User: The target is Clp ATPase C-terminal domain-containing protein.

Target sequence: MTLKLERIRQRFLHNHRAGLTFSPAVVEAIAARSTDSDSGARSIDHILAGTLMPELAAYVLDRMAANDPVEHLDVDLGTGGNFIYRSPSADESALAV

Starting binder: MSKEEKREFLVEFQIRLSKRVVKLIKKAAEEIEDEEKFLKLVEQIVDTAPHLVKLYLEFLENN

Structure prediction before any mutation:
Amino acid sequence: MTLKLERIRQRFLHNHRAGLTFSPAVVEAIAARSTDSDSGARSIDHILAGTLMPELAAYVLDRMAANDPVEHLDVDLGTGGNFIYRSPSADESALAV
Amino acid sequence: MSKEEKREFLVEFQIRLSKRVVKLIKKAAEEIEDEEKFLKLVEQIVDTAPHLVKLYLEFLENN
């Protein structure tokens, strides 16, 4: 499971030149969902393809449209079990890095 | 994932992305008075979307 997230992180870095970090809570939530399905209706691939990747894409596009491109994106878990996406704005970013 | 599942996810991803692009362009049209700034923003949105589709395709190819 962590290998799939690491592959996404690597491709995001190479394709969009931005960092991507998944919180431990997100990693655990995805793992729990993938092992919980006895019908095979939910898998790591379905969570990533149907929820995570579309939401990442929308966030990146929203930031580009606001003329505030993503340099690093943090993915966390909300109280409702939804994914939360955070990235510093240009005036909050570590431009000295 | 099966071939059929990958195609269903890809179609849905493209639909969702296209709707977001339209929404963002409409918002920009309502909020930006400077024509040069508006057209530049539209160009940036249009140029970004294909790269997001490519990222998604690469993900599906490996899963």

All structures and outcomes here come from computed predictions, not from measurements.

Explain what M1L+N63H does to predicted binding. The binder's M1 rests on target D45 and A49, and its N63 hydrogen-bonds to target K4.

Advisor: It impairs predicted binding. L1 touches only target D45, while H63 lies against target K4 and D45 without the hydrogen bond. Either loss could weaken the hold of the binder's ends. The starting design remains the baseline.

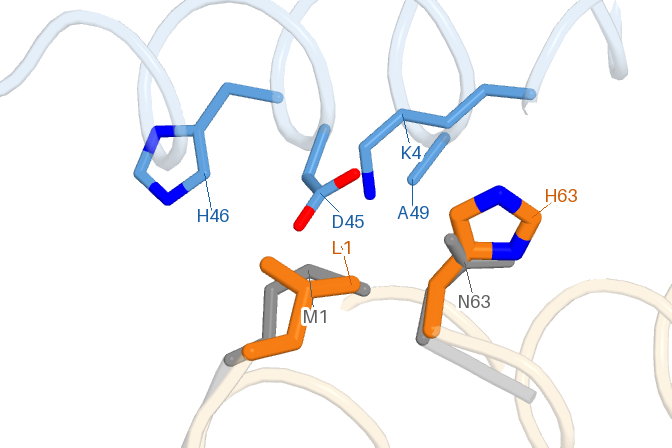
M1L+N63H beside target K4, D45, H46 and A49, with old side chains gray, new ones orange and target residues blue. The close-ups each come from a single predicted structure, whose polar contacts are dashed; only those that persist from model to model count as bonds in the text.

User: Does R20K+E58D leave the target bound more firmly in the model? Binder R20 contacts target L61 and forms a salt bridge with D62. Binder E58 contacts target R11 and hydrogen-bonds to N15.

Advisor: No, about as firmly, so the baseline stays. K20 keeps both partners and adds target A58, while D58 trades the N15 bond for a salt bridge with target R11. Preserving both charges probably limits the disturbance.

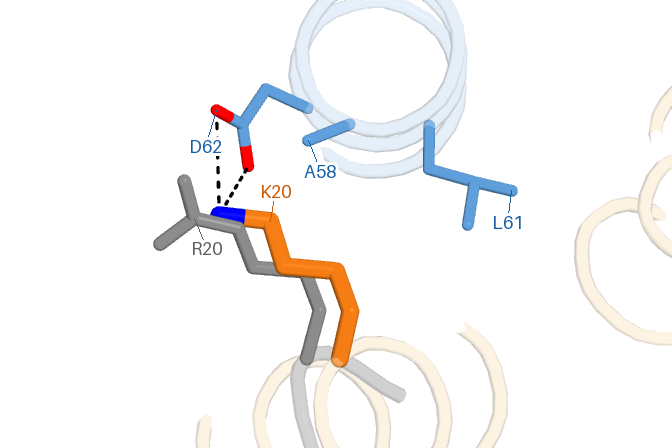
R20K with target A58, L61 and D62.

User: Is M1Y+Y56M predicted to be a better binder? Binder M1 touches target D45 and A49. Binder Y56 sits against target A49 and M53 and hydrogen-bonds to the A49 backbone.

Advisor: No, a far poorer one. The model cannot place it reliably on the target, so its contacts are unknown. Methionine lacks tyrosine's ring and hydroxyl, which may matter, but M1Y could also contribute.

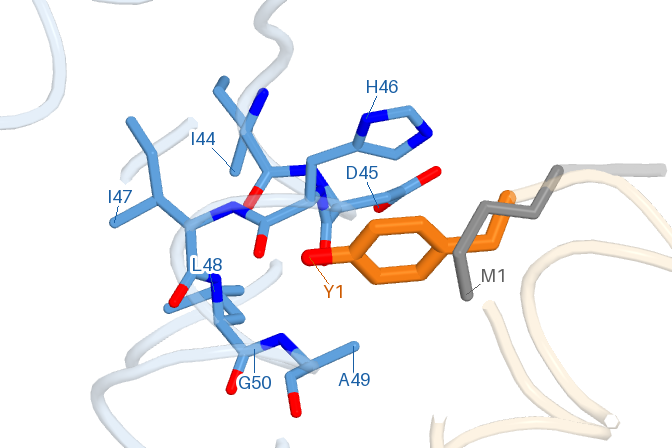
M1Y overlaid on the baseline pose, near target D45, H46 and A49.

User: Does T48I+Y56W outperform the baseline in the predictions? Binder T48 touches target L61, and Y56 has those contacts with target A49 and M53.

Advisor: No, it is predicted to underperform. W56 preserves tyrosine's contacts, including the hydrogen bond, while I48 touches target M64 instead of L61. Elsewhere, binder M1, E5 and L52 lose target A49, H46 and V60, respectively. The added bulk at either position may shift the fit.

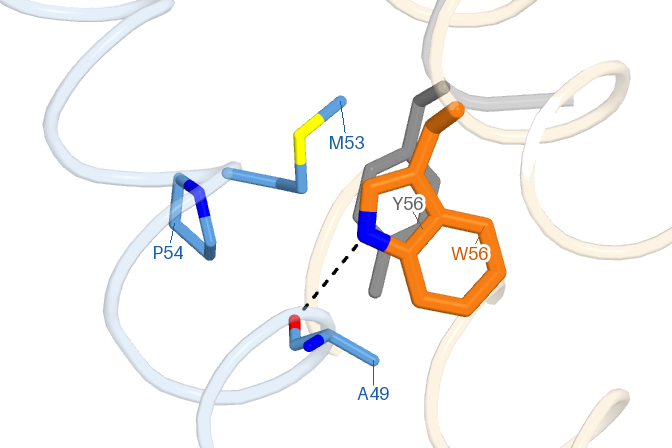
Y56W with target A49, M53 and P54.

User: Is L17V+V22A expected to bind less or more avidly? Binder L17 only grazes target L61, and V22 has no consistent partner.

Advisor: About equally avidly in the model, so it is not adopted. V17 still grazes target L61, and A22 stays clear of the interface. Both positions seem peripheral enough to tolerate smaller side chains.

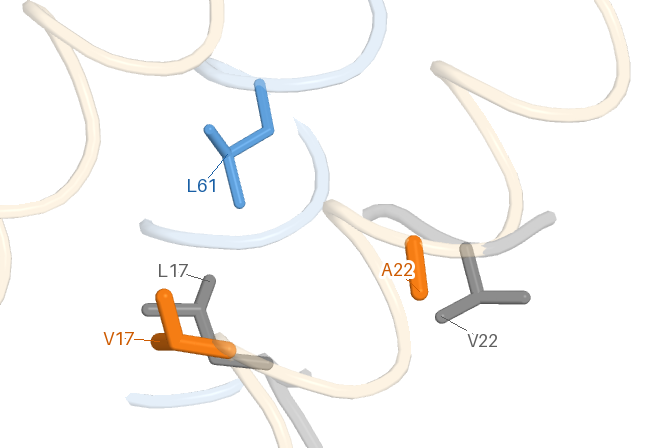
L17V+V22A with target L61.

User: What does F13S do to predicted binding? Binder F13, in the first helix, lies against target P54 and A57.

Advisor: It severely impairs predicted binding, leaving no dependable model of the complex. Small, polar serine presumably cannot cover this nonpolar patch as the aromatic ring does.

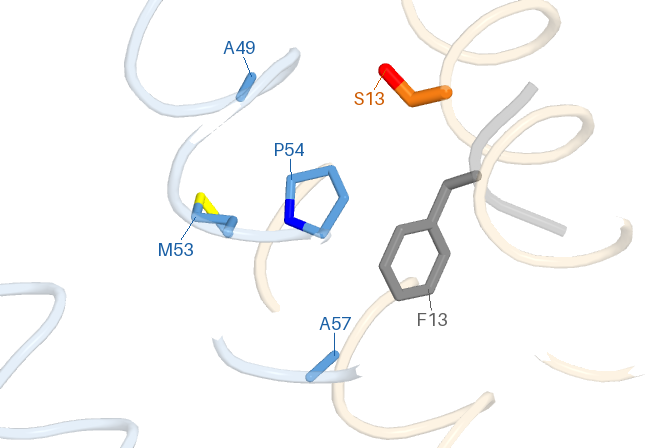
F13S with target A49, M53, P54 and A57.

User: Does H51G+K54D hold the target more firmly in the model? In the binder's second helix, H51 just brushes target H16, and K54 makes no lasting contact.

Advisor: Yes, the predicted hold is firmer, and this becomes the baseline. The G51 backbone hydrogen-bonds to target N15, while D54 forms a salt bridge with target R11 and also bonds to N15. Glycine may allow a closer approach, and an acid should suit the arginine better than lysine does. Their separate shares are unknown.

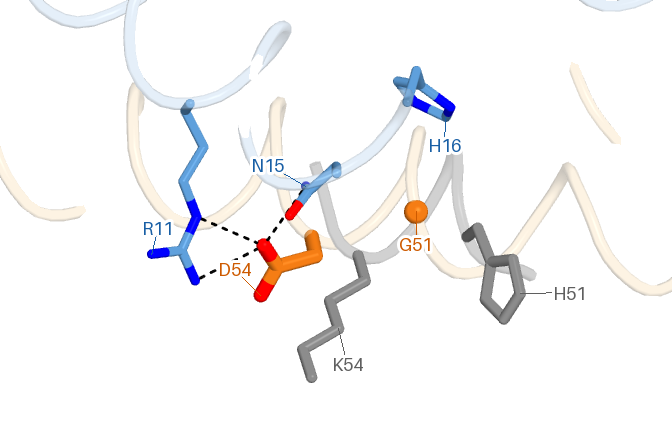
H51G+K54D with target R11, N15 and H16.

User: Is E5P+N63D a better predicted binder than this baseline? Binder E5 now pairs with target R42 and hydrogen-bonds to H46, while binder N63 touches and bonds to target K4.

Advisor: No, it is predicted to be poorer. Neither new residue keeps a steady partner, and binder M1 loses target D45 and H46. Proline removes the charge and may distort the first helix, though N63D could share responsibility.

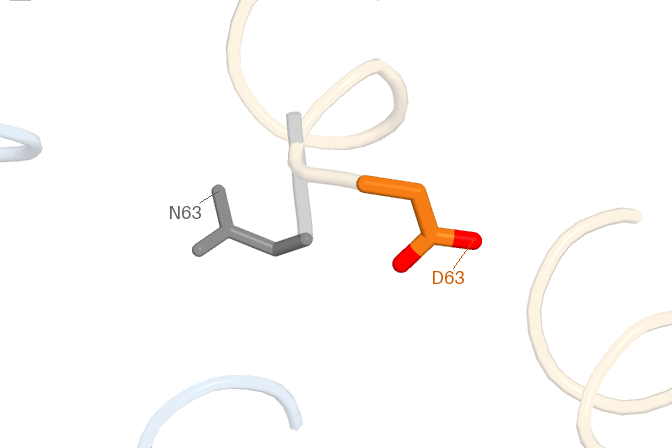
N63D, with the previous binder overlaid on the variant's pose and no target residue near enough to show.

User: Does L57I outperform the baseline in the model? Binder L57 has no regular contact with the target.

Advisor: No, it underperforms in the model. I57 makes no contact either, yet binder D54 loses target R11 and N15, and binder L55 loses target I8. Isoleucine branches close to the backbone and might shift the helix, but that is only an inference.

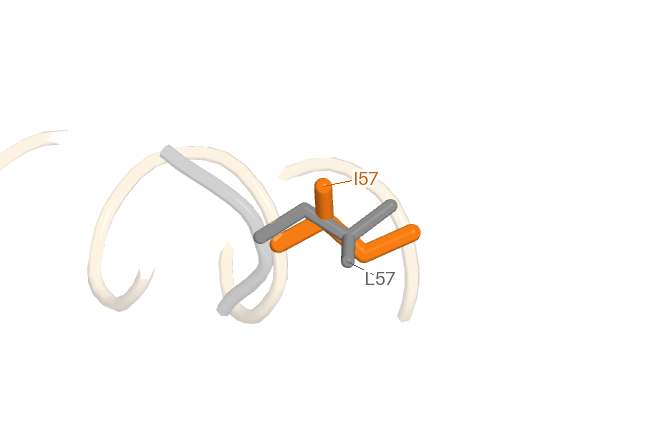
L57I, with no target residue near enough to show.

User: Is R20D predicted to bind less or more avidly? Binder R20 lies on target L61 and pairs with D62.

Advisor: Far less avidly, by prediction. D20 loses the salt bridge and scarcely reaches target A58 and L61. Given that lysine appeared tolerable, this position probably needs a long, positive side chain to cross L61 and meet the acidic D62.

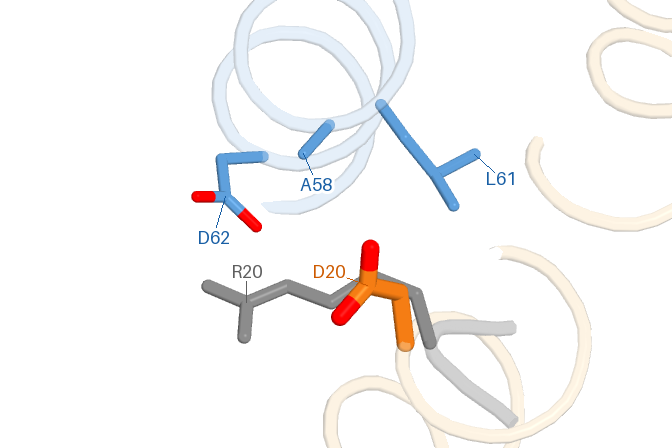
R20D with target A58, L61 and D62.

User: Explain how I45G+E58K affects predicted binding. Binder I45 rests on target A65, and E58 now has a salt bridge with target R11.

Advisor: It weakens predicted binding. G45 only skims target M64, while K58 touches target R11 without a salt bridge. Lost nonpolar contact, a more flexible helix and like charges in proximity are all plausible causes.

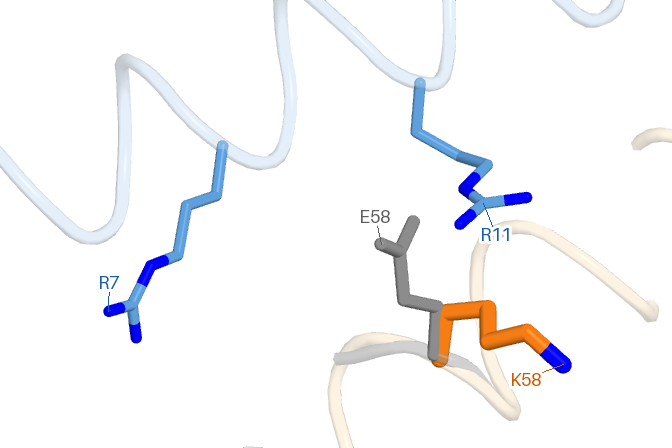
E58K with target R7 and R11.

User: Does D54G+E58L leave the target more firmly bound in the model? Both of these binder acids pair with target R11, and D54 also bonds to target N15.

Advisor: No, the modelled hold is much less firm. G54 hardly touches target N15, and L58 merely rests against target R11. Leaving that arginine without either acidic partner is the likely cost.

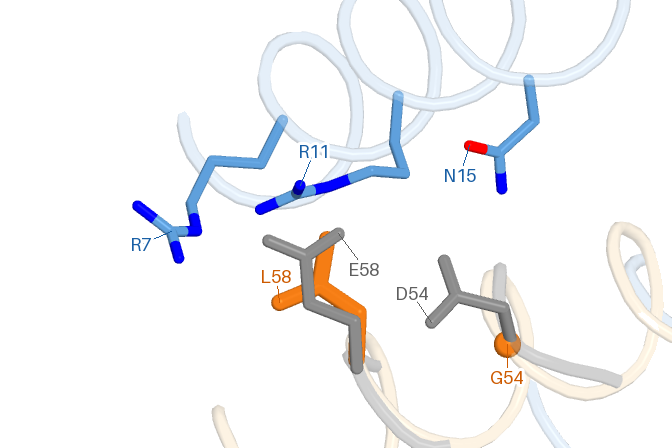
D54G+E58L with target R7, R11 and N15.

User: Is F9A+V22A predicted to be the better binder? Binder F9 covers target H46, A49 and G50, while V22 has no stable contact.

Advisor: No, it is the poorer one in the predictions. A9 makes only a glancing contact with target A49, and A22 still has no partner. Since V22A appeared in an earlier neutral pair, losing the ring is the likelier cause.

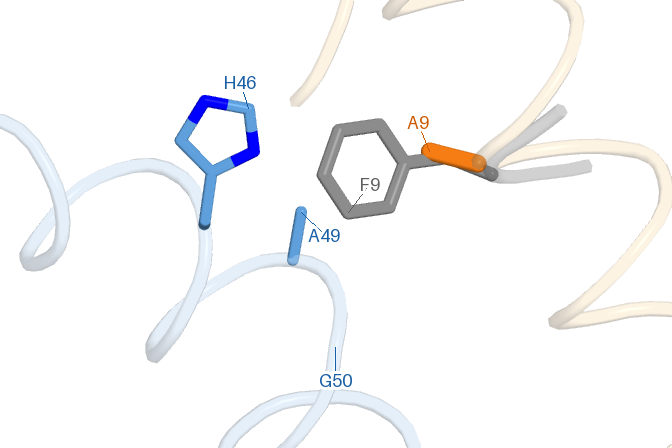
F9A with target H46, A49 and G50.

User: Is N63E expected to outperform the baseline? Binder N63 touches and hydrogen-bonds to target K4.

Advisor: No, it is expected to underperform. E63 gains a salt bridge with target K4 but sits near the like charge of target D45. Binder G51 and D54 also lose their bonds to the target. Repulsion and a shifted helix may outweigh the new pairing.

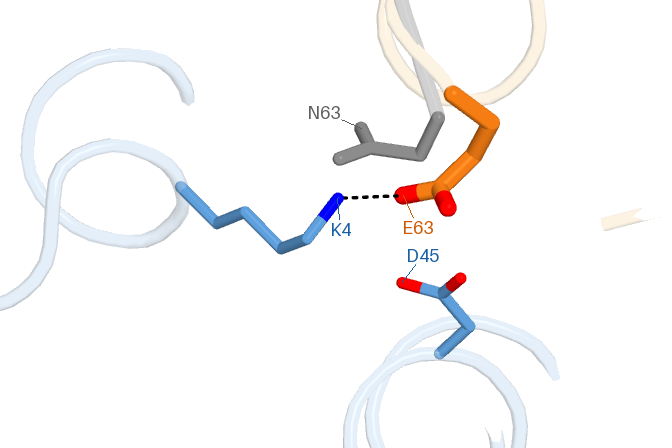
N63E with target K4 and D45.

User: Does D54L bind less or more avidly in the model? Binder D54 pairs with target R11 and bonds to N15.

Advisor: The model has it binding much less avidly. L54 finds no steady partner, and the binder loses both the G51 bond to target N15 and the L55 contact with target I8. This single substitution suggests that aspartate helps seat the surrounding helix.

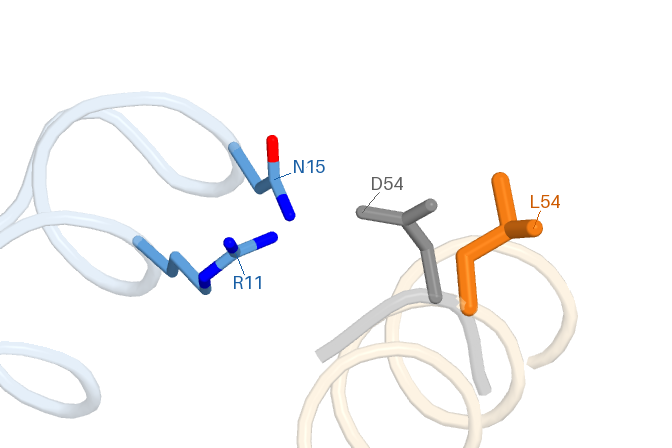
D54L with target R11 and N15.

User: What does M1R+F9I do to predicted binding? Binder M1 now touches target D45 and H46, and F9 covers target H46, A49 and G50.

Advisor: It greatly impairs predicted binding. R1 has no lasting partner, I9 only brushes target A49 and G50, and binder E5 loses its bond to target H46. A flat ring may suit this surface better than a branched chain, though the two substitutions cannot be separated.

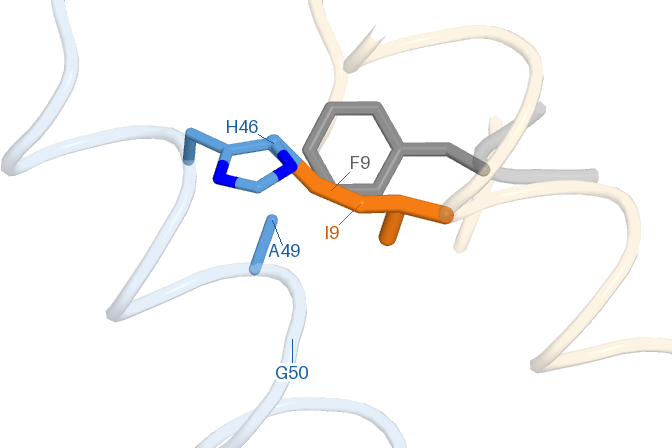
F9I with target H46, A49 and G50.

User: Does E58D alone give a firmer predicted hold? Binder E58 rests against target R11 and forms a salt bridge with it.

Advisor: Yes, the predicted hold is firmer, making this the baseline. D58 pairs with both target R7 and R11, and binder F59 gains contact with target D45. The shorter acid seems better placed between the arginines. Its earlier neutral result came with R20K and without H51G+K54D, so context may matter.

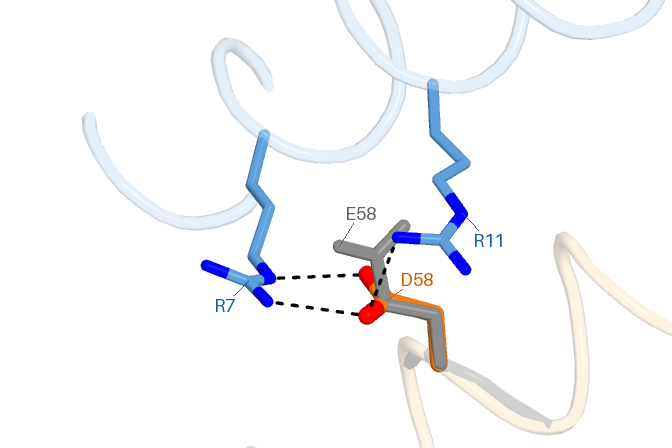
E58D with target R7 and R11.

User: Is V46I+P50I a better binder in the predictions? Neither binder residue, both in the second helix, consistently touches the target.

Advisor: Yes, it is predicted to be better and becomes the baseline. Both isoleucines stay off the interface. Binder T48 gains target M64, while binder R16 loses target G50 and P54, and V21 loses target L61. These contacts do not explain the gain. Replacing proline may steady the helix, or internal packing may improve.

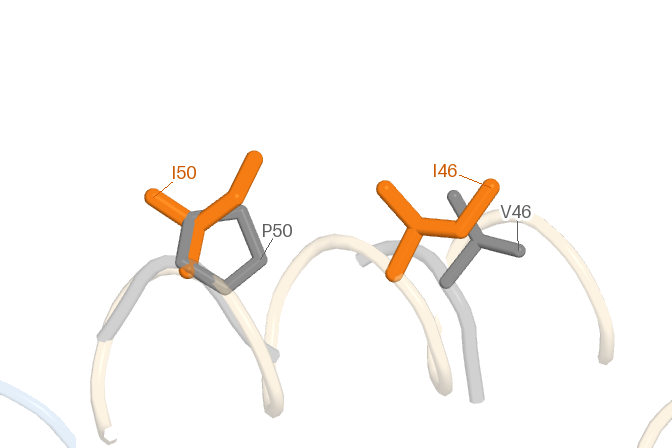
V46I+P50I, with no target residue near enough to show.

User: Does I45V+Y56A outperform the baseline in the model? Binder I45 touches target A65, while Y56 contacts target A49 and M53 and bonds to the A49 backbone.

Advisor: No, its predicted binding is far worse. V45 keeps target A65 and adds M64, but A56 loses the hydrogen bond and scarcely meets target M53. Binder F9 and F59 also lose contacts. Removing tyrosine is the likelier cause, although it is not tested alone.

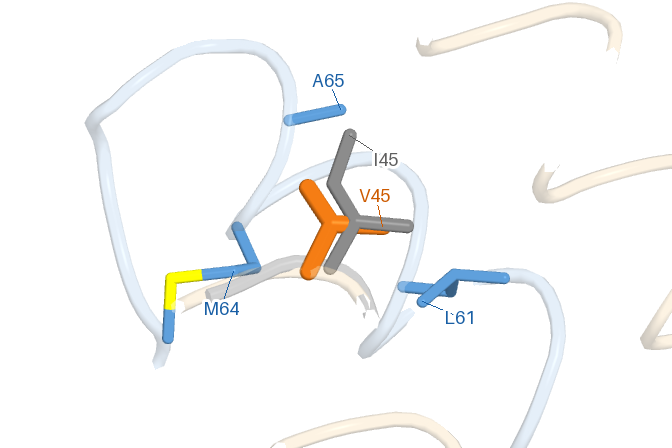
I45V with target L61, M64 and A65.

User: Which design is best overall, and what does this target want from a binder?

Advisor: The best carries V46I+P50I+H51G+K54D+E58D. It has a confidently modelled interface and is predicted to bind far better than the starting design.

Final binder: MSKEEKREFLVEFQIRLSKRVVKLIKKAAEEIEDEEKFLKLVEQIIDTAIGLVDLYLDFLENN

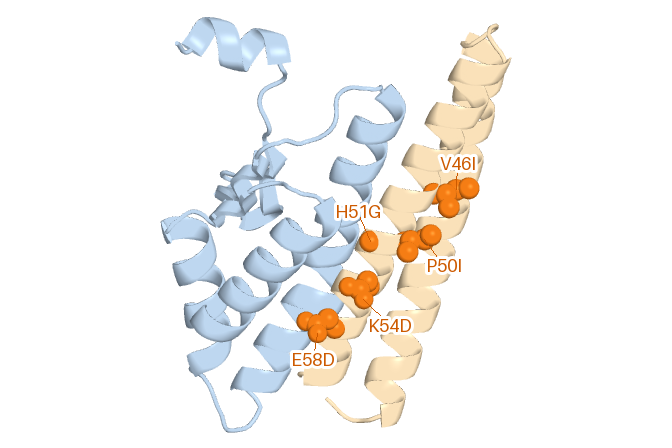
The final complex, with the target pale blue, the binder pale orange and side chains that differ from the start shown as orange spheres.

The predictions favor an aromatic center: binder F9 over target H46, A49 and G50, F13 over target P54 and A57, and Y56 against target A49 and M53. Binder L52, L55 and F59 extend this nonpolar contact, though none is varied here. Binder L24, L41 and I45 cover target A65.

Around that center, the predictions favor matched charges: aspartates at binder 54 and 58 for target R11 and R7, a long positive residue at binder 20 for target D62, and probably glutamate at binder 5 for target R42. The best design also keeps M1 and neutral N63, has G51 beside target N15, and carries I46 and I50 away from the interface.

The predictions argue against shrinking the aromatics, stripping the acids that face target R11, or putting an acid at binder 20 or 63. They also favor leucine over isoleucine at binder 57, so even a position without target contact calls for care.